User: The target is the bacterial ribonuclease VapC.

Target sequence: MICLDTNVVIAVLRGQPVSVLDQFKRELPRGELALSVIALSELRYGVANNARREENAERLEVFLHAPITVLPFDTDDAEEAGEIRAALKQAGAMIGAYDILIAAQARRRSALLVTANVGEFSRVPGLRLADWSASWTWEQRTRRDRATARPGAETRDPQGFFLR

Starting binder: DEEEQKKRVKILKLLIRLLKKEIEEIEDDEDYEGLEFLLIMFAEFYKLSESDPELSKILKEFLEYYKKNDPDIYDYIMDFGFEFFQ

This is the structural model for those sequences.
Amino acid sequence: MICLDTNVVIAVLRGQPVSVLDQFKRELPRGELALSVIALSELRYGVANNARREENAERLEVFLHAPITVLPFDTDDAEEAGEIRAALKQAGAMIGAYDILIAAQARRRSALLVTANVGEFSRVPGLRLADWSASWTWEQRTRRDRATARPGAETRDPQGFFLR
Amino acid sequence: DEEEQKKRVKILKLLIRLLKKEIEEIEDDEDYEGLEFLLIMFAEFYKLSESDPELSKILKEFLEYYKKNDPDIYDYIMDFGFEFFQ
């Protein structure tokens, strides 16, 4: 299971950075993609808060009909989130409240969490991480000459949302 | 499932409308950023259409439109889809 964070989905819908889109293209046919319902709530907020809300809503609806599992937040996730929060408090390494919930969903399911916010999520013990935005390949660069992979890209940008 | 079929048809028609809009808005022949996500989704529906006559009909009509009216776009769509179907 490969769990996508909010900003990864935004990057897919925008087509930038190219490395994220190319990894999405490779992984989608394998049927292992998942999306946190917490991340979905953030995507829906971004659509509702955008001047081009109808257009952004349509792109999100198309995305949500991909073979992607939307992960509920249940009582087992709540227990996992409590354990994560306690561990991070004891370590003096607290992260954002929504990020704790997403991390709980991913870790409890032994999922790989895909995020550009590796600095924050790496604080969560036992969480498997990947950063699709950090990849540089000759083929990706050649196809997309105008785009550059940006390691550590910001996790949320509601003003720039899906459309350029 | 009849309800699931209606949803797939509705979303495919939405996808096609979005694809047509993005294609019409291409101002730089090499700037396909807004189009590529939609083409990834198109390739997924193309696979589903192999066992679904209604989806197949809708996809064929879309492809025939560009084959006739914009062969360069048709070739781009088919080359993109070929990468998925290998």

All structures and binding outcomes here are predicted, not measured.

The first step is L18E+I40D. The binder's L18, in helix 1, rests against target E58 and R59, and I40, in helix 2, against target L21, F24 and K25. Does this variant outperform the starting design?

Advisor: No, it is predicted to bind far worse, and no reliable pose emerges. Both swaps put a negative charge where a hydrophobic side chain meets the target, which is probably costly, though their effects cannot be separated.

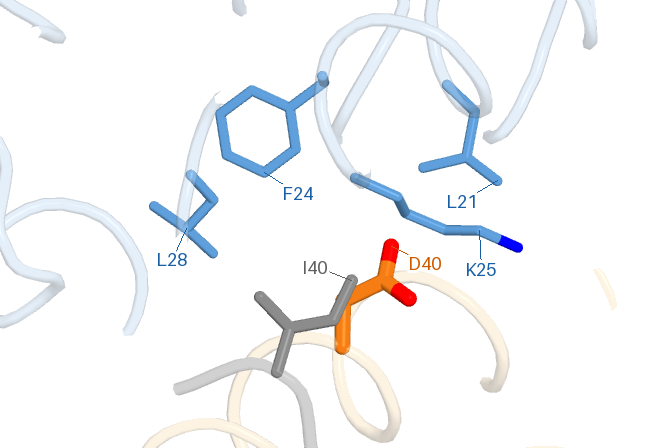
I40D beside target L21, F24, K25 and L28, with the old side chain gray, the new one orange and target residues blue. Dashes in these pictures mark polar contacts in a single prediction; the text follows the consensus of the predictions, so the two can differ.

User: E33, in helix 2, touches and hydrogen-bonds to target Q16. With E33N, which way would binding move?

Advisor: Probably nowhere; the prediction stays about flat. N33 lies against target G15 instead, suggesting that the hydrogen bond is dispensable.

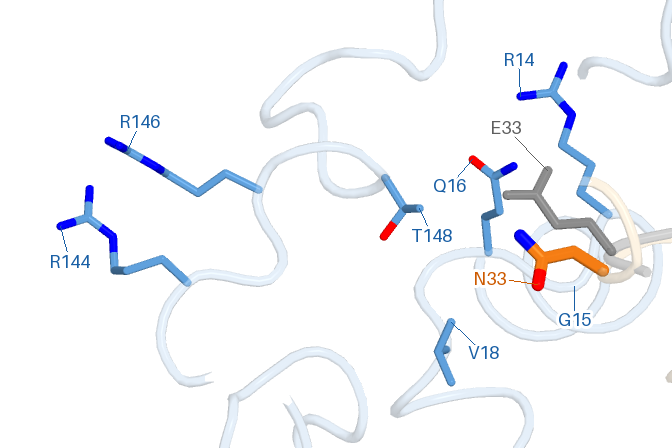
E33N with target R14, G15 and Q16.

User: Does E22D+E33L improve or spoil binding? E22, in helix 1, forms a salt bridge with target R59, and E33 bonds to target Q16.

Advisor: It is predicted to do neither. D22 keeps the bridge and L33 still touches Q16, though binder G34 loses its backbone hydrogen bond to R59. The shorter acid apparently still reaches its partner.

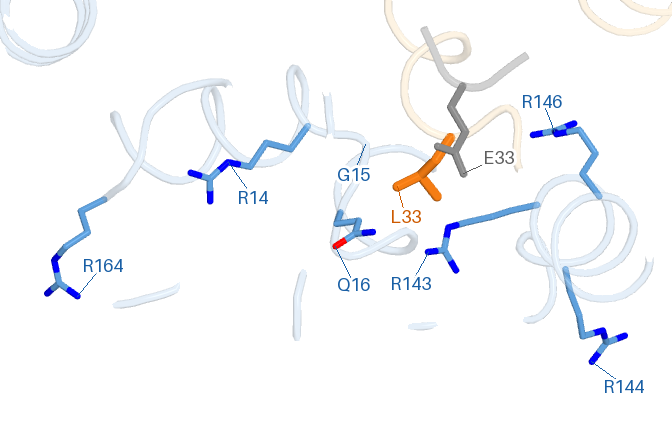
E33L with target R14, G15 and Q16.

User: F84, in helix 4, leans on target K25 and P29. Does binding survive F84V intact?

Advisor: Yes, it is predicted to stay about level. V84 keeps K25 but not P29, and binder E44 loses target P67. The aromatic ring seems unnecessary here.

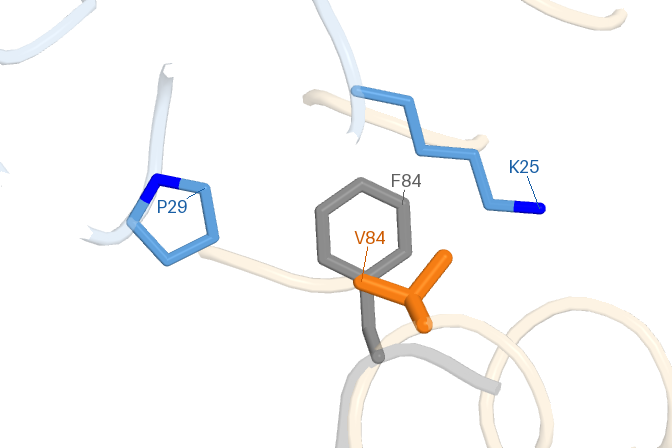
F84V with target K25 and P29.

User: In helix 2, M41 contacts target V62 and A66, while K47 only grazes target P29. What is the impact of M41V+K47I?

Advisor: Negative, most likely. V41 reaches only V62, I47 makes no lasting contact, and binder E44 loses target P67. Losing methionine's reach is a plausible cause, but K47I may contribute.

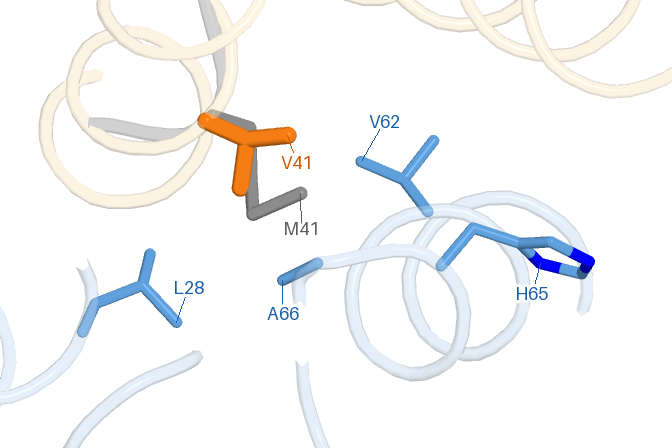
M41V with target L28, V62, H65 and A66.

User: E33Q changes the hydrogen-bonding partner of target Q16. Does it outperform the running best, still the starting design?

Advisor: No, predicted binding is on par. Q33 touches Q16 without the hydrogen bond, so the negative charge also appears dispensable.

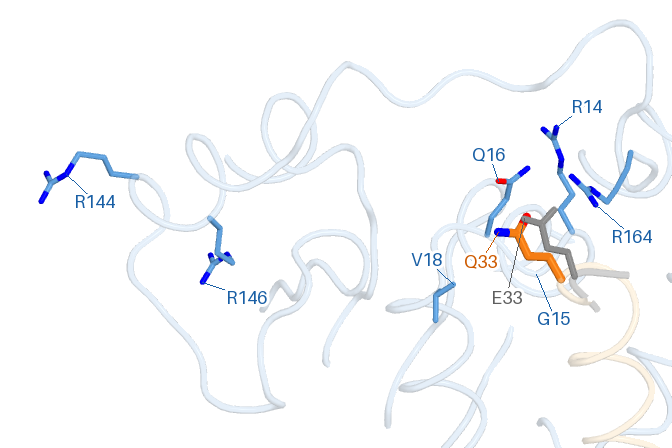
E33Q with target R14, G15 and Q16.

User: Where would binding move with E33D+F37M? E33 bonds to target Q16, and F37, in helix 2, nestles among target V12, L13, V62 and F63.

Advisor: Downward, most likely. D33 keeps the hydrogen bond, but M37 retains only V12 and L13, while binder M41 picks up target H65. Since position 33 tolerates other swaps, the likelier cause is losing the ring that spans this hydrophobic patch.

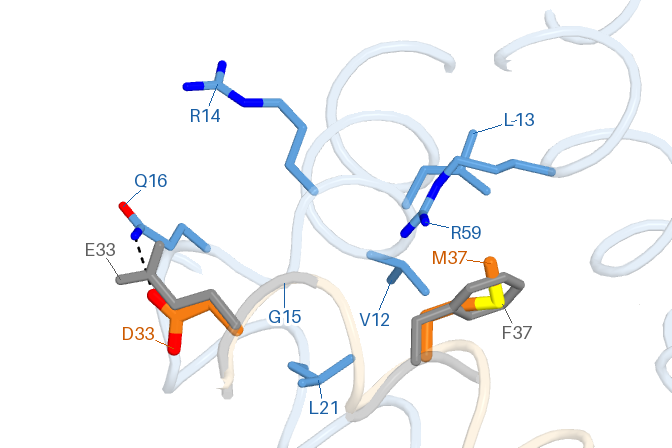
E33D+F37M with target V12, L13, Q16 and R59.

User: L18 lies against target E58 and R59. Does L18A help or harm?

Advisor: It is predicted to harm binding. A18 makes no stable contact, and binder L14 loses target V62. Leucine probably covers the nonpolar stems of those charged side chains, which alanine cannot reach.

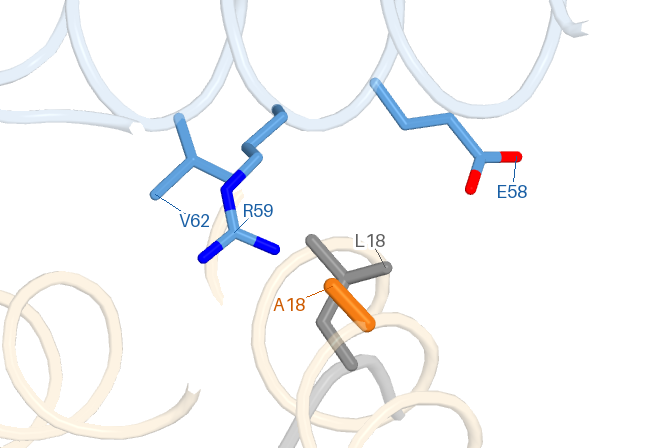
L18A with target E58, R59 and V62.

User: E36, in helix 2, sits against target L21. Does binding survive E36L?

Advisor: Yes, and it is predicted to improve, making this the running best. L36 touches target V18 as well as L21. The pose shifts, and binder L15 and E44 lose target V62 and P67, respectively. Leucine likely suits these greasy neighbours better than a charged glutamate does.

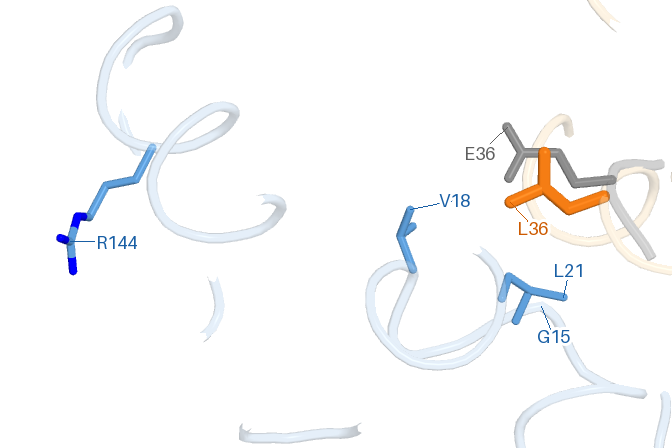
E36L with target V18 and L21.

User: How would you describe the impact of L18I+E33Q? L18 contacts target E58 and R59, and E33 now just brushes target R14, G15 and Q16.

Advisor: Negligible, most likely, so neither swap is kept. The pose shifts, I18 touches only E58, Q33 stays marginal, and binder L15 regains target V62. A bulky hydrophobic residue at 18 may be enough.

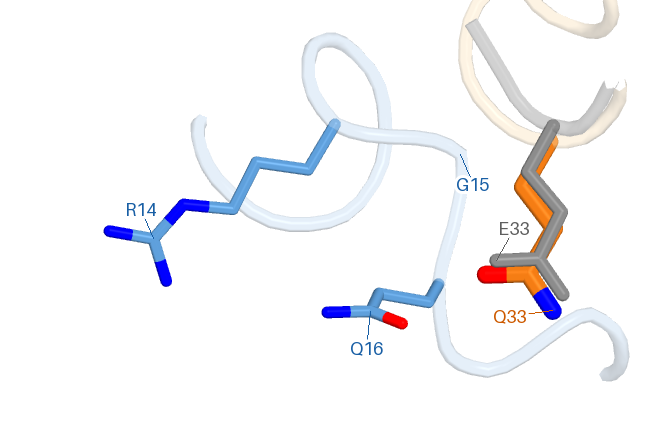
E33Q with target R14, G15 and Q16, the old binder overlaid on the new pose.

User: Does E33S+F84V outperform the running best? E33 skims target R14, G15 and Q16, and F84 now rests on target K25 alone.

Advisor: Yes, in the prediction, and both swaps join E36L in the running best. The pose shifts, S33 settles against G15 and Q16, and V84 keeps K25. Binder D31 gains a backbone hydrogen bond to target R164, and E44 recovers target P67. Small serine may fit closer to the target loop, but although F84V alone is neutral in the starting design, neither swap is isolated here.

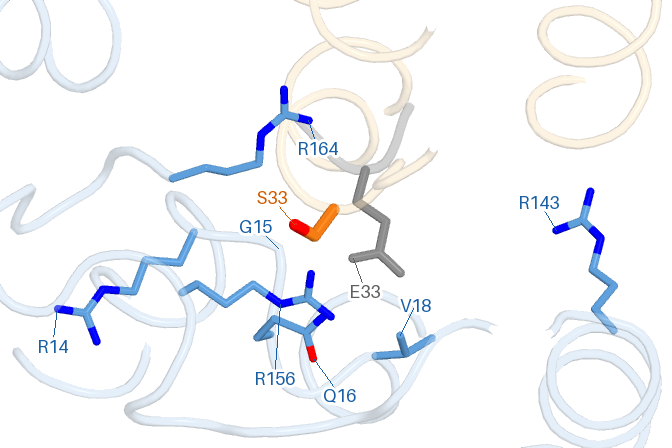
E33S with target R14, G15 and Q16.

User: L14, in helix 1, contacts target E58, E61 and V62, and F37 contacts target V12, L13, F24, V62 and F63. Which way would L14N+F37V move binding?

Advisor: Sharply downward, most likely. N14 hardly reaches E58 and V62, and V37 touches just V12, L13 and L21. Binder L15 gains target V62, but D31 and G34 lose their backbone hydrogen bonds. Both swaps remove hydrophobic bulk around V62, so either could be responsible.

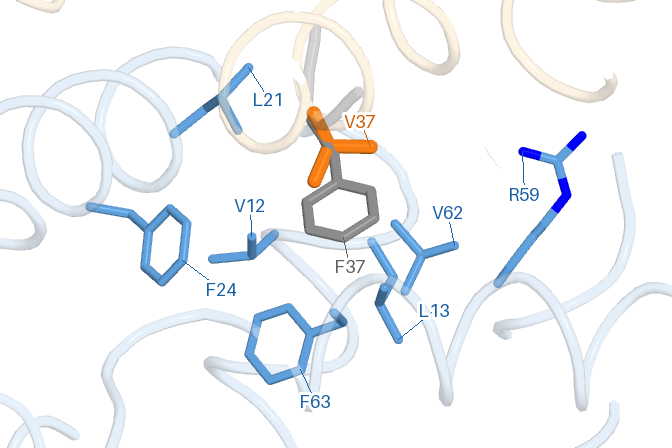
F37V with target V12, L13, L21, F24, V62 and F63.

User: Does D31E+I40R improve or spoil binding? D31, in a loop, has that backbone bond to target R164, and I40 lies against target L21, F24 and K25.

Advisor: It is predicted to spoil it badly. E31 has no persistent contact, and R40 touches K25 and bonds to its backbone but abandons L21 and F24. Binder I11, F37 and E44 each lose a contact, while L15 gains one. As with I40D, a charge probably suits this patch poorly, though neither swap at 40 is tested alone.

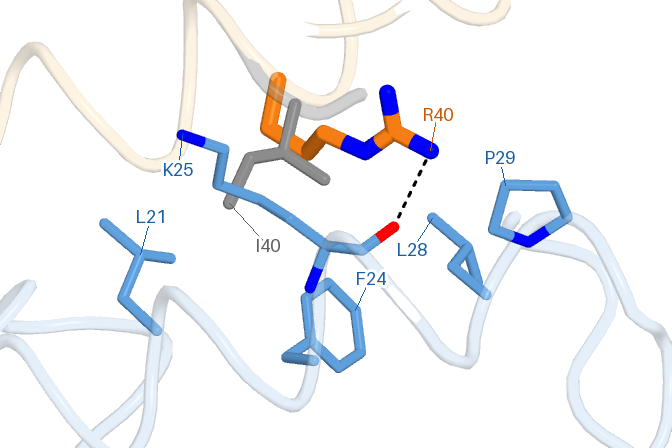
I40R with target L21, F24, K25 and L28.

User: S56, in helix 3, has no regular contact with the target. Does binding survive S56N?

Advisor: Yes, essentially intact in the prediction. N56 also stays clear of the target, which probably explains it, although binder E44 loses target P67.

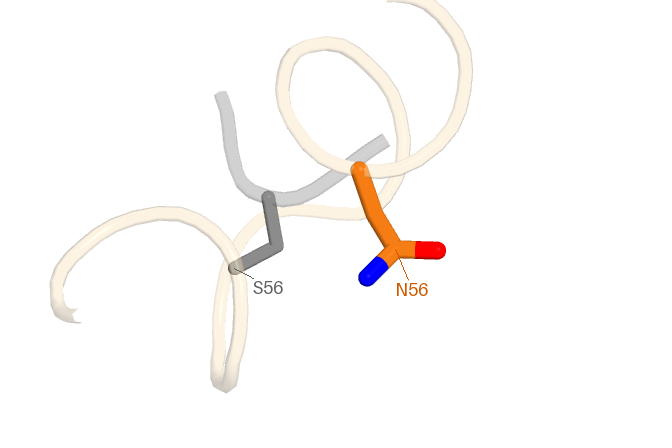
S56N, with no target residue near enough to draw.

User: L38, in helix 2, only grazes target R59. What is the impact of L38M?

Advisor: Negative, most likely. M38 makes fuller contact with R59, but binder G34 loses its backbone bond to that residue, E44 loses target P67, and E83 loses its salt bridge to target K25. Methionine may disturb how the binder sits, though the contacts do not establish the cause.

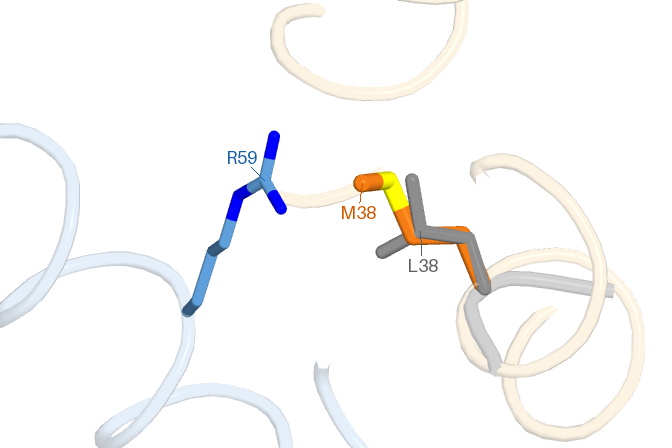
L38M with target R59.

User: Which design is best overall, and what does this target want?

Advisor: E33S+E36L+F84V is predicted to bind better than the start, with a confidently modelled interface.

Final binder: DEEEQKKRVKILKLLIRLLKKEIEEIEDDEDYSGLLFLLIMFAEFYKLSESDPELSKILKEFLEYYKKNDPDIYDYIMDFGFEVFQ

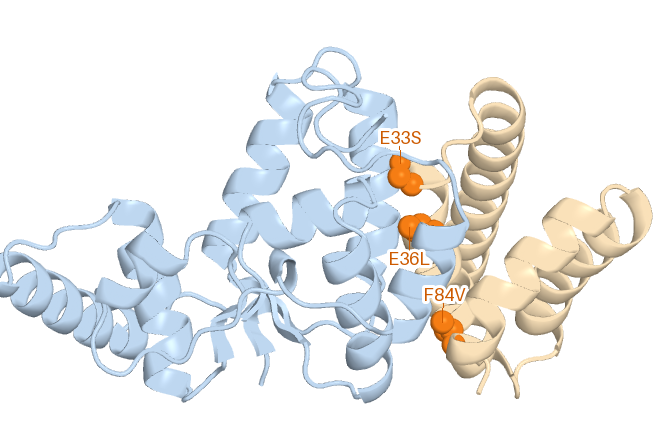
The final complex, with the target pale blue, the binder pale orange and side chains changed from the start as orange spheres.

The predictions favor a hydrophobic face on binder helix 2: aromatic F37 among target V12, L13, F24, V62 and F63, L36 and I40 against target L21, and long M41 reaching target V62 and A66. On helix 1, they favor bulky nonpolar residues at 14 and 18, against the target's E58 to V62 stretch.

Around this core, binder R17, K21, E22 and E83 form modelled salt bridges with target E55, E58, R59 and K25, though their importance is not tested individually. Position 33 tolerates variety, with serine in the best design, and valine suffices at 84.

The predictions argue against charge at 36, alanine at 18 and methionine at 38. On the evidence of paired swaps only, they also disfavor charge at 18 or 40 and smaller side chains at 14, 37 or 41.